Engineer: This site on a XerD/XerC family integrase from Halobacteria is mostly loop, with aromatic and aliphatic side chains scattered among polar ones. How does a small helical binder cover the greasy parts without stranding polar groups?

Analyst: We can follow that through substitutions in an 88-residue minibinder. All the structures and binding effects here are computed, and none is measured.

Engineer: The target sequence is: MTHPKKSLDPADRLGVYKRLSDVPSRYRLHHHAEAYESRDTWQEFCEEYEYKQGSHDGYEAEVDRAGSDWKNHMATSDRHHALATPEDVEAWCANLLADKSERRTYDYWLRVNRFYDWLQWHSEHPHVYNPVLMAAVVGDATKRVWRWKARQNRQSRAEYRRQKDE

The starting binder is: MDYEKELAKLFKELRPLIKGESFKLVLDEFEEIAEKGEFDELAQYDAYKFINTLARKFEDQENYPEIKKILKKLKKVLNEYQKETFDN

The two are predicted to dock like this:
């Protein structure tokens, strides 16, 4: 049996819980504020995973810029950068789109989405949902970023198929 | 053979060996589906994919030999169940 194609619907990537309202109270991320206080969880993510995903000059600086922007955004809500709500993510995407292209917004979004995917499936973190993907399901700004990503993936697949068929 | 009873037993045995709350919740889902007799072809495919994911994620852990033993048993049961489900 072959693997099914990767879904382009962000709801299909959420795991067990599809909506924040479905998440039992004990799993809500805000309960972990004390455990994450003063912890540079973004740096842990970078060293364990994200710095290893690229090798060109300036790659780590790109990752660091996205992380700094995300941390600054979360600080305005007095929440740790590993404990976001879907509404935090939506507001962040809206702010980015006001000042940046969809491509640049997607680059920032991708790093934070990878961060929450890493947390959700990490053996040492309590995360059972990804607020970035939840925001992509319901939030206007985050949906716009997700749809831009989906258009680029369709475009790349079509170009690849034309080259192979020739 | 009662493939769903055996699957539920093996998922239950695996759960305490696995770290990560999301992984434990997925194991609970598979155990429940098997106990209800609802382990259809999509569930079997999803379980097979999940078993491979667990192997990759935990291959470097000290307790991996115990995990691997159960993952191999799960694969065997799923392979036999899939033959009976789809070939008839």

The first candidate is D46N/T53I/K57R, all in the binder's helix 3. Asp46 and Thr53 have no steady contact, and Lys57 only grazes the target's Trp121. What happens?

Analyst: It is predicted to bind much more tightly and becomes the running best. The pose shifts: Asn46 hydrogen-bonds to the backbone of target Asp12 and rests against Leu14, Ile53 lies on target Trp121, and Arg57 hydrogen-bonds to that tryptophan's backbone. A neutral amide plausibly suits an acidic neighbour, and isoleucine an indole ring, but the credit cannot be divided.

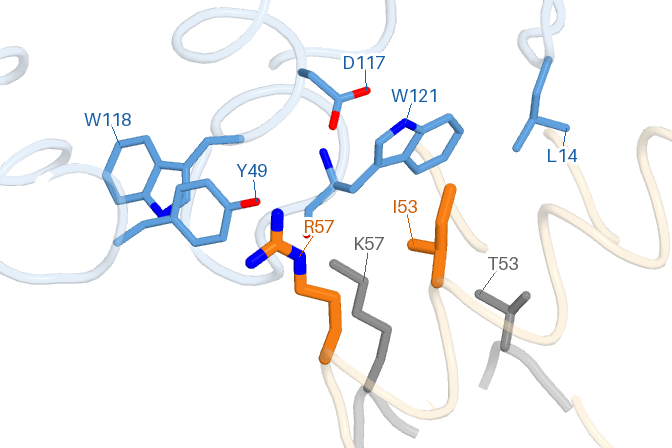
K57R and T53I near target Leu14 and Trp121, with old side chains gray, new ones orange and target residues blue. Only one of the repeated predictions is pictured each time, with dashes for its possible hydrogen bonds; the discussion ignores those that don't recur across predictions.

Engineer: What about N46L, which replaces the amide touching target Asp12 and Leu14?

Analyst: It comes out far behind in the prediction, with no reliable placement on the target. Leucine is similar in size but its side chain cannot hydrogen-bond, so that bond probably matters.

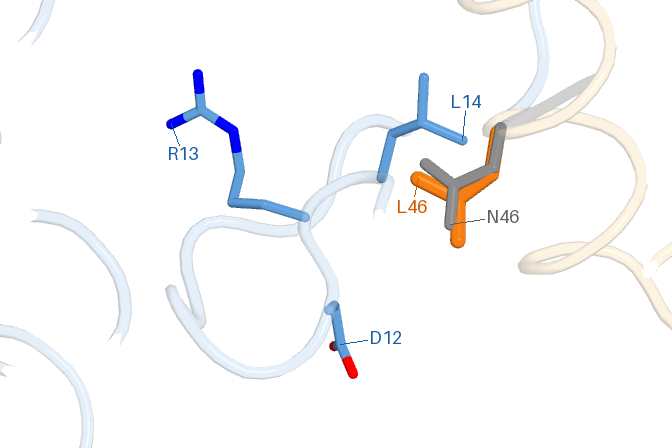
N46L overlaid on the earlier pose, beside target Asp12, Arg13 and Leu14.

Engineer: Next is E21Q/L42Q/R56M. Glu21 hydrogen-bonds to target Tyr27 and touches Val128, Leu42 leans on target Asp12, and Arg56 has no regular partner.

Analyst: This is far inferior by the score. Gln21 still touches Tyr27 but lacks the hydrogen bond, Gln42 merely brushes target Ser7 and Asp12, and Met56 has no partner either. A carboxylate may accept the tyrosine's hydroxyl better than an amide, though the loss could also come from elsewhere.

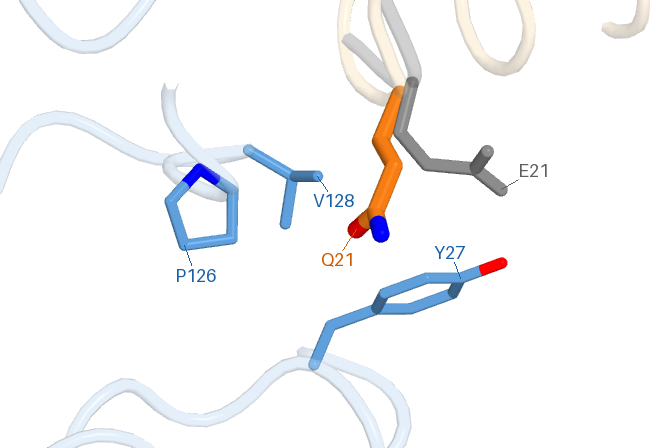
E21Q with target Tyr27, Pro126 and Val128.

Engineer: And L25E/Y45F/F58L? Leu25 sits against target Tyr27 and Val128, Tyr45 against target Pro4 and Lys6, and Phe58 makes no lasting contact.

Analyst: Predicted binding is much weaker, and the binder finds no dependable pose. Putting a charge on a hydrophobic patch is a likely cost, but the other substitutions may contribute.

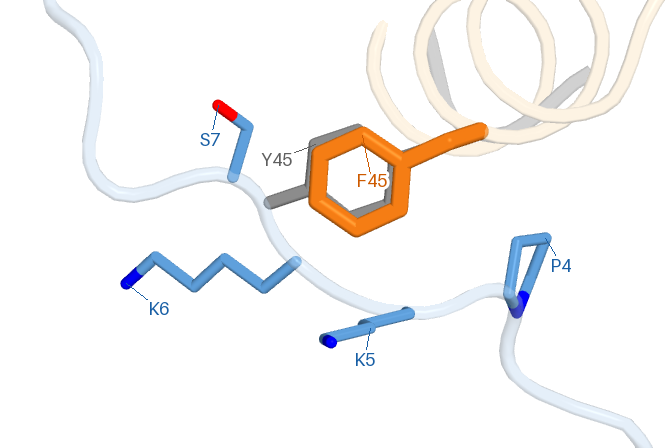
Y45F overlaid on the earlier pose, near target Pro4, Lys5 and Lys6.

Engineer: Suppose L25V alone changes that leucine against Tyr27 and Val128.

Analyst: The candidate falls far behind in the prediction. Val25 keeps both partners, but binder Ser22 loses target Val128 and binder Glu29 loses target Val16, while binder Val26 gains target Leu14. The shorter side chain may disturb how helix 2 sits in this particular design.

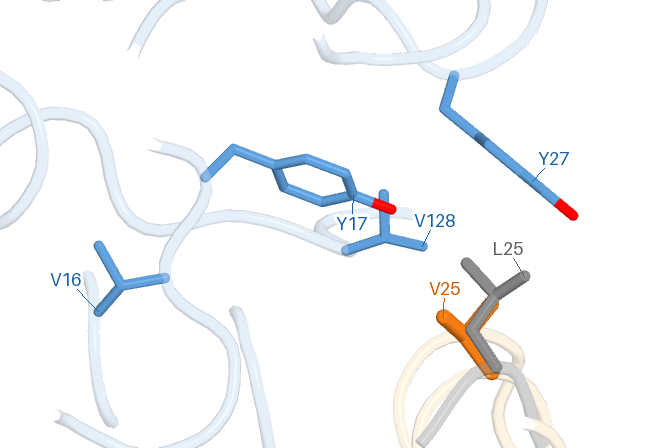
L25V among target Val16, Tyr17, Tyr27 and Val128.

Engineer: How does L42Y fare, replacing the leucine against target Asp12?

Analyst: By the score it is much inferior. Tyr42 only skims target Asp12 and Lys18, and binder Asn46 loses its hydrogen bond and its contact with Leu14. Binder Arg57 gains a salt bridge to target Asp117, apparently too little compensation. The ring probably displaces this part of helix 3.

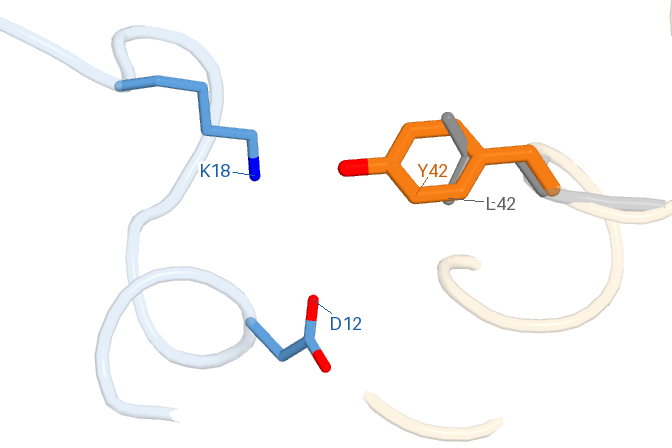
L42Y near target Asp12 and Lys18, with the old binder overlaid on the new pose.

Engineer: Then E29Q, at the glutamate resting on target Val16?

Analyst: It is predicted to bind far more weakly. Gln29 touches the same valine, so the contacts offer no explanation.

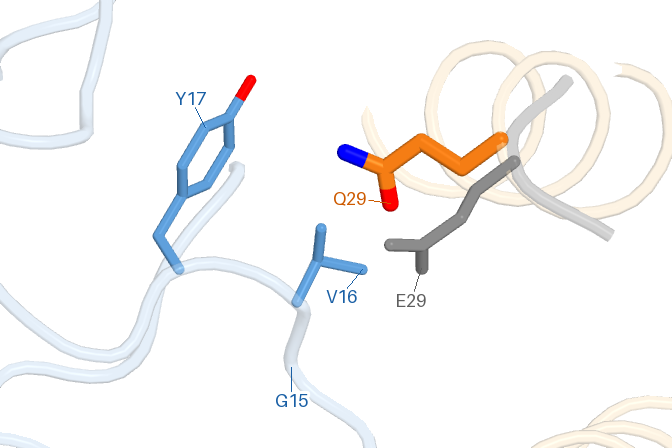
E29Q beside target Gly15, Val16 and Tyr17.

Engineer: Consider K19S/L25W/Q82V. Lys19 touches target Ser123 and forms a salt bridge with Glu124, Leu25 meets target Tyr27 and Val128, and Gln82 meets target Pro4.

Analyst: That comes out far behind, without a trustworthy predicted pose. Tryptophan may be too bulky, and serine cannot make the salt bridge, but neither effect is isolated.

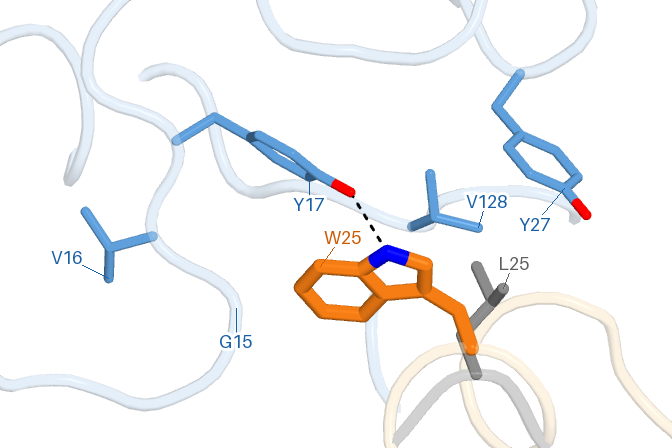
L25W with target Val16, Tyr17, Tyr27 and Val128.

Engineer: What does G20A do? The glycine lies in a binder loop, in faint contact with target Ser123.

Analyst: It is greatly inferior by the score, and no convincing complex emerges. The loop may need backbone angles that favor glycine, or lack room for even a methyl group.

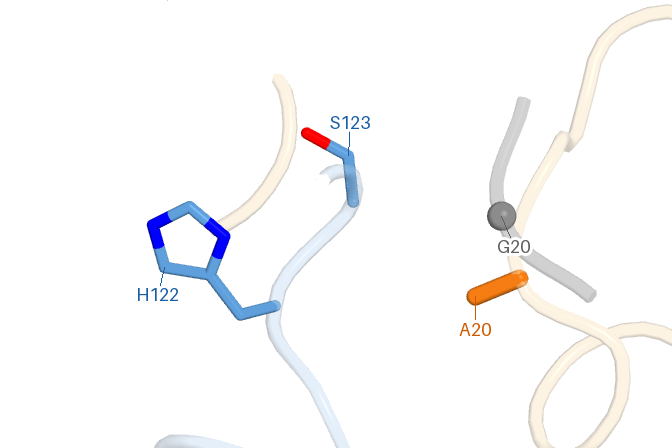
G20A near target His122 and Ser123.

Engineer: Now F23T/F50W/K83F, where Phe23 contacts target Trp121, Phe50 target Leu14, and Lys83 target Met1.

Analyst: The prediction puts it far behind and leaves its placement uncertain. Removing one ring and enlarging another could spoil the hydrophobic fit, although no single substitution can be blamed.

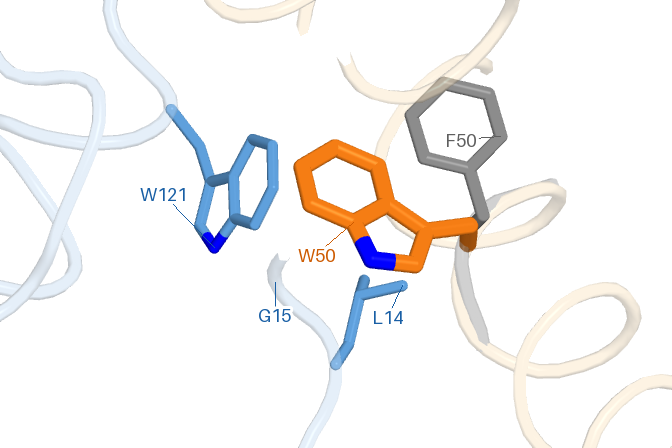
F50W overlaid on the earlier pose, with target Leu14, Gly15 and Trp121.

Engineer: And V26T, at the valine lying on target Trp121?

Analyst: It is superior by the score and becomes the running best. Thr26 stays on Trp121, while binder Phe23 gains target His122, binder Phe50 gains Trp121, and binder Phe86 gains target Pro4. Threonine keeps valine's branched shape and may let the neighbouring rings settle closer. No hydrogen bond from its hydroxyl to the target appears.

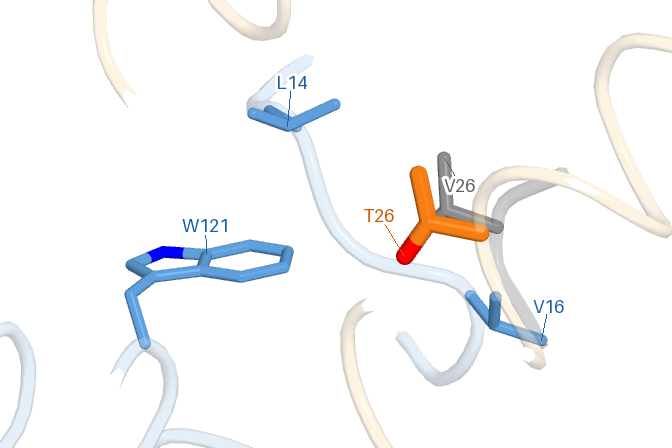
V26T with target Leu14, Val16 and Trp121.

Engineer: With Thr26 carried forward, what of G20P, at the glycine just brushing target Ser123?

Analyst: Binding is predicted to be much weaker, with no well-defined pose. Proline restricts the backbone and adds bulk, so it fits either explanation offered for alanine.

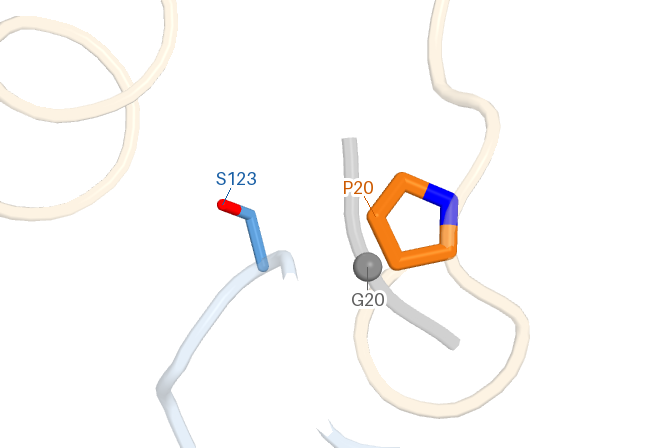
G20P beside target Ser123.

Engineer: L25V comes up again on this background, where Leu25 still contacts target Tyr27 and Val128.

Analyst: This time it is about level by the score, and the running best keeps leucine. Val25 touches target Val16, Tyr17 and Tyr27. Binder Asn46 gains a hydrogen bond to the backbone of target Leu14, while binder Phe23 loses His122 and binder Lys49 loses Leu14. Gains and losses may cancel, and the cost of valine seems to depend on its neighbour at position 26.

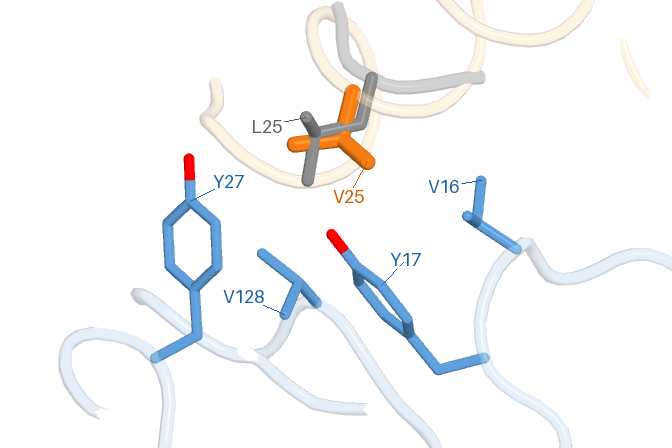
L25V with target Val16, Tyr17, Tyr27 and Val128.

Engineer: How about N46A/K83E/F86L? Asn46 holds target Asp12 and Leu14, Lys83 now has no stable contact, and Phe86 covers target His3 and Pro4.

Analyst: It is far inferior by the score and cannot be placed with confidence. Losing the amide again fits the N46L result, though the smaller side chain at 86 or the charge reversal at 83 may also count.

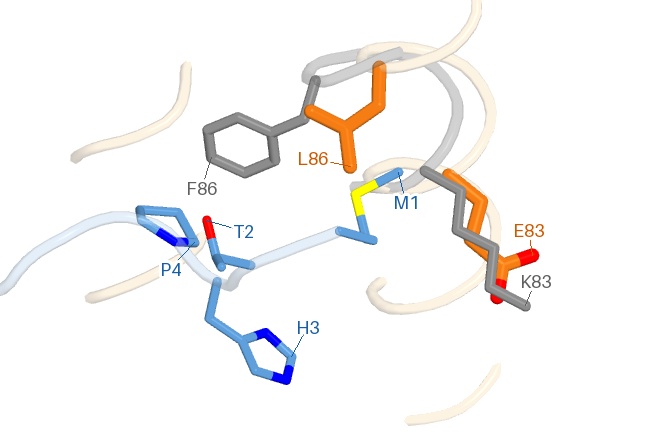
F86L and K83E overlaid on the earlier pose, near target Met1, Thr2, His3 and Pro4.

Engineer: Take E21G/R56Q/D87Y. Glu21 bonds to target Tyr27 and touches Val128, while Arg56 and Asp87 lack steady partners.

Analyst: It trails far behind in the prediction, with no credible pose. Glycine removes the hydrogen-bonding side chain and may loosen helix 2. However, both candidates that change Glu21 also change Arg56, so its role remains an inference.

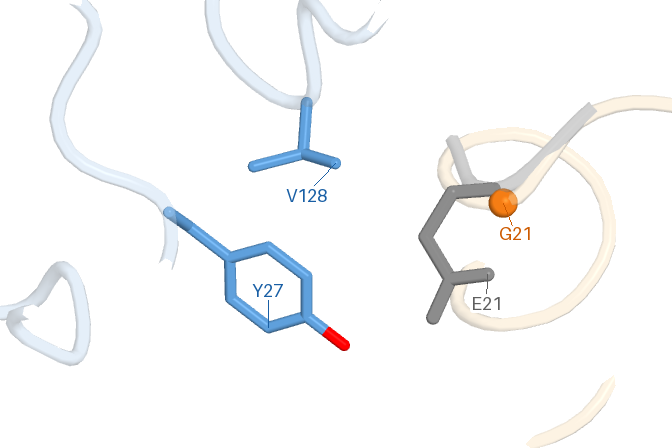
E21G overlaid on the earlier pose, by target Tyr27 and Val128.

Engineer: And E29R/E41N/Q82K? Glu29 touches target Val16, Glu41 target Pro4, and Gln82 target His3 and Pro4.

Analyst: This candidate is predicted to bind more weakly. Arg29 has no steady contact and Asn41 hardly reaches Pro4, though Lys82 adds target Thr2. Binder Glu21 also loses Val128, and binder Phe86 loses His3. Together with E29Q, it suggests a preference for the acid at 29, without isolating it here.

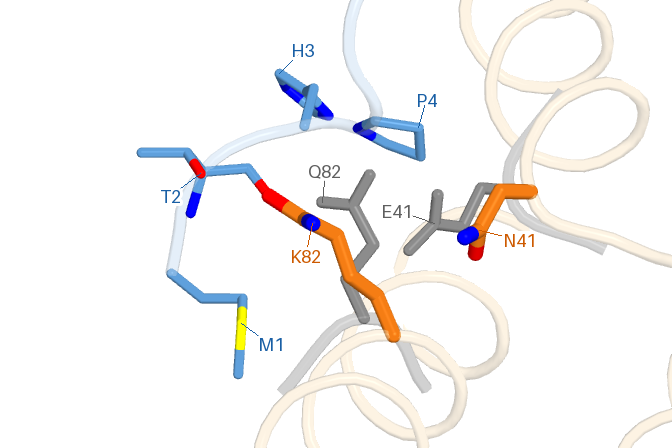
Q82K and E41N near target Met1, Thr2, His3 and Pro4.

Engineer: What about K49E? Lys49 rests on target Leu14, close to the like charge of target Arg13.

Analyst: Predicted binding is essentially unchanged, so lysine stays. Glu49 keeps the Leu14 contact and binder Tyr45 gains target Lys5, but no salt bridge to Arg13 appears. The repulsion is probably minor, perhaps because water screens it.

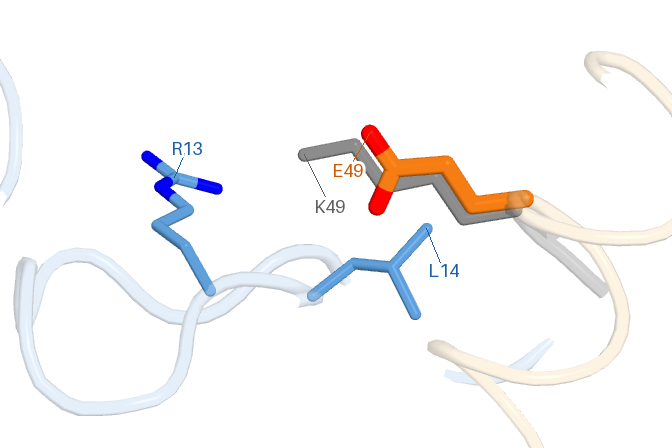
K49E beside target Arg13 and Leu14.

Engineer: Which design is best overall?

Analyst: It carries V26T/D46N/T53I/K57R, is far superior to the start by the score, and has a confidently predicted interface.

Its sequence is: MDYEKELAKLFKELRPLIKGESFKLTLDEFEEIAEKGEFDELAQYNAYKFINILARRFEDQENYPEIKKILKKLKKVLNEYQKETFDN

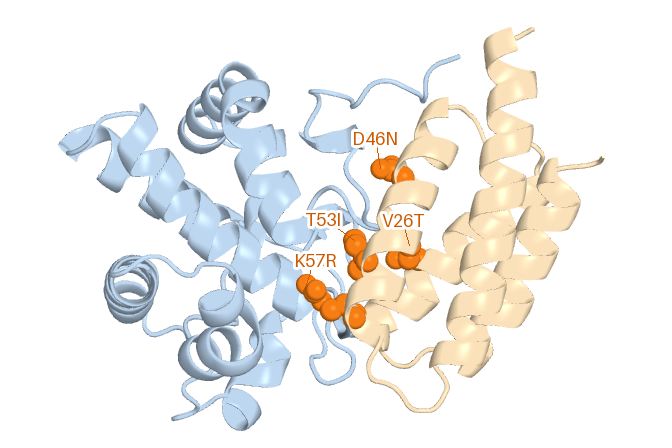
The final complex, with the target pale blue, the binder pale orange and side chains that differ from the start as orange spheres.

Engineer: So what does this target want from a binder?

Analyst: The predictions favor hydrophobic cover with well-placed hydrogen bonds. Target Trp121 is surrounded by binder Phe23, Thr26, Phe50 and Ile53, with threonine preferred to valine at 26. Target Leu14 takes binder Phe30 and Phe50, and target Pro4 takes binder Tyr45, Gln82 and Phe86. Target Tyr27 and Val128 suit a medium aliphatic side chain such as binder Leu25.

Among the binder's polar groups, Asn46 has the clearest support, bonding to the backbone of target Asp12. Ser22 and Arg57 bond to the backbone of target Gln120 and Trp121 respectively, and Glu21 to the target's Tyr27.

The predictions also favor keeping binder Gly20, Glu29 and Leu42, while position 49 tolerates either charge. They argue against a nonpolar side chain at 46, tyrosine at 42 and alanine or proline at 20, and, less certainly, against charge or great bulk at 25.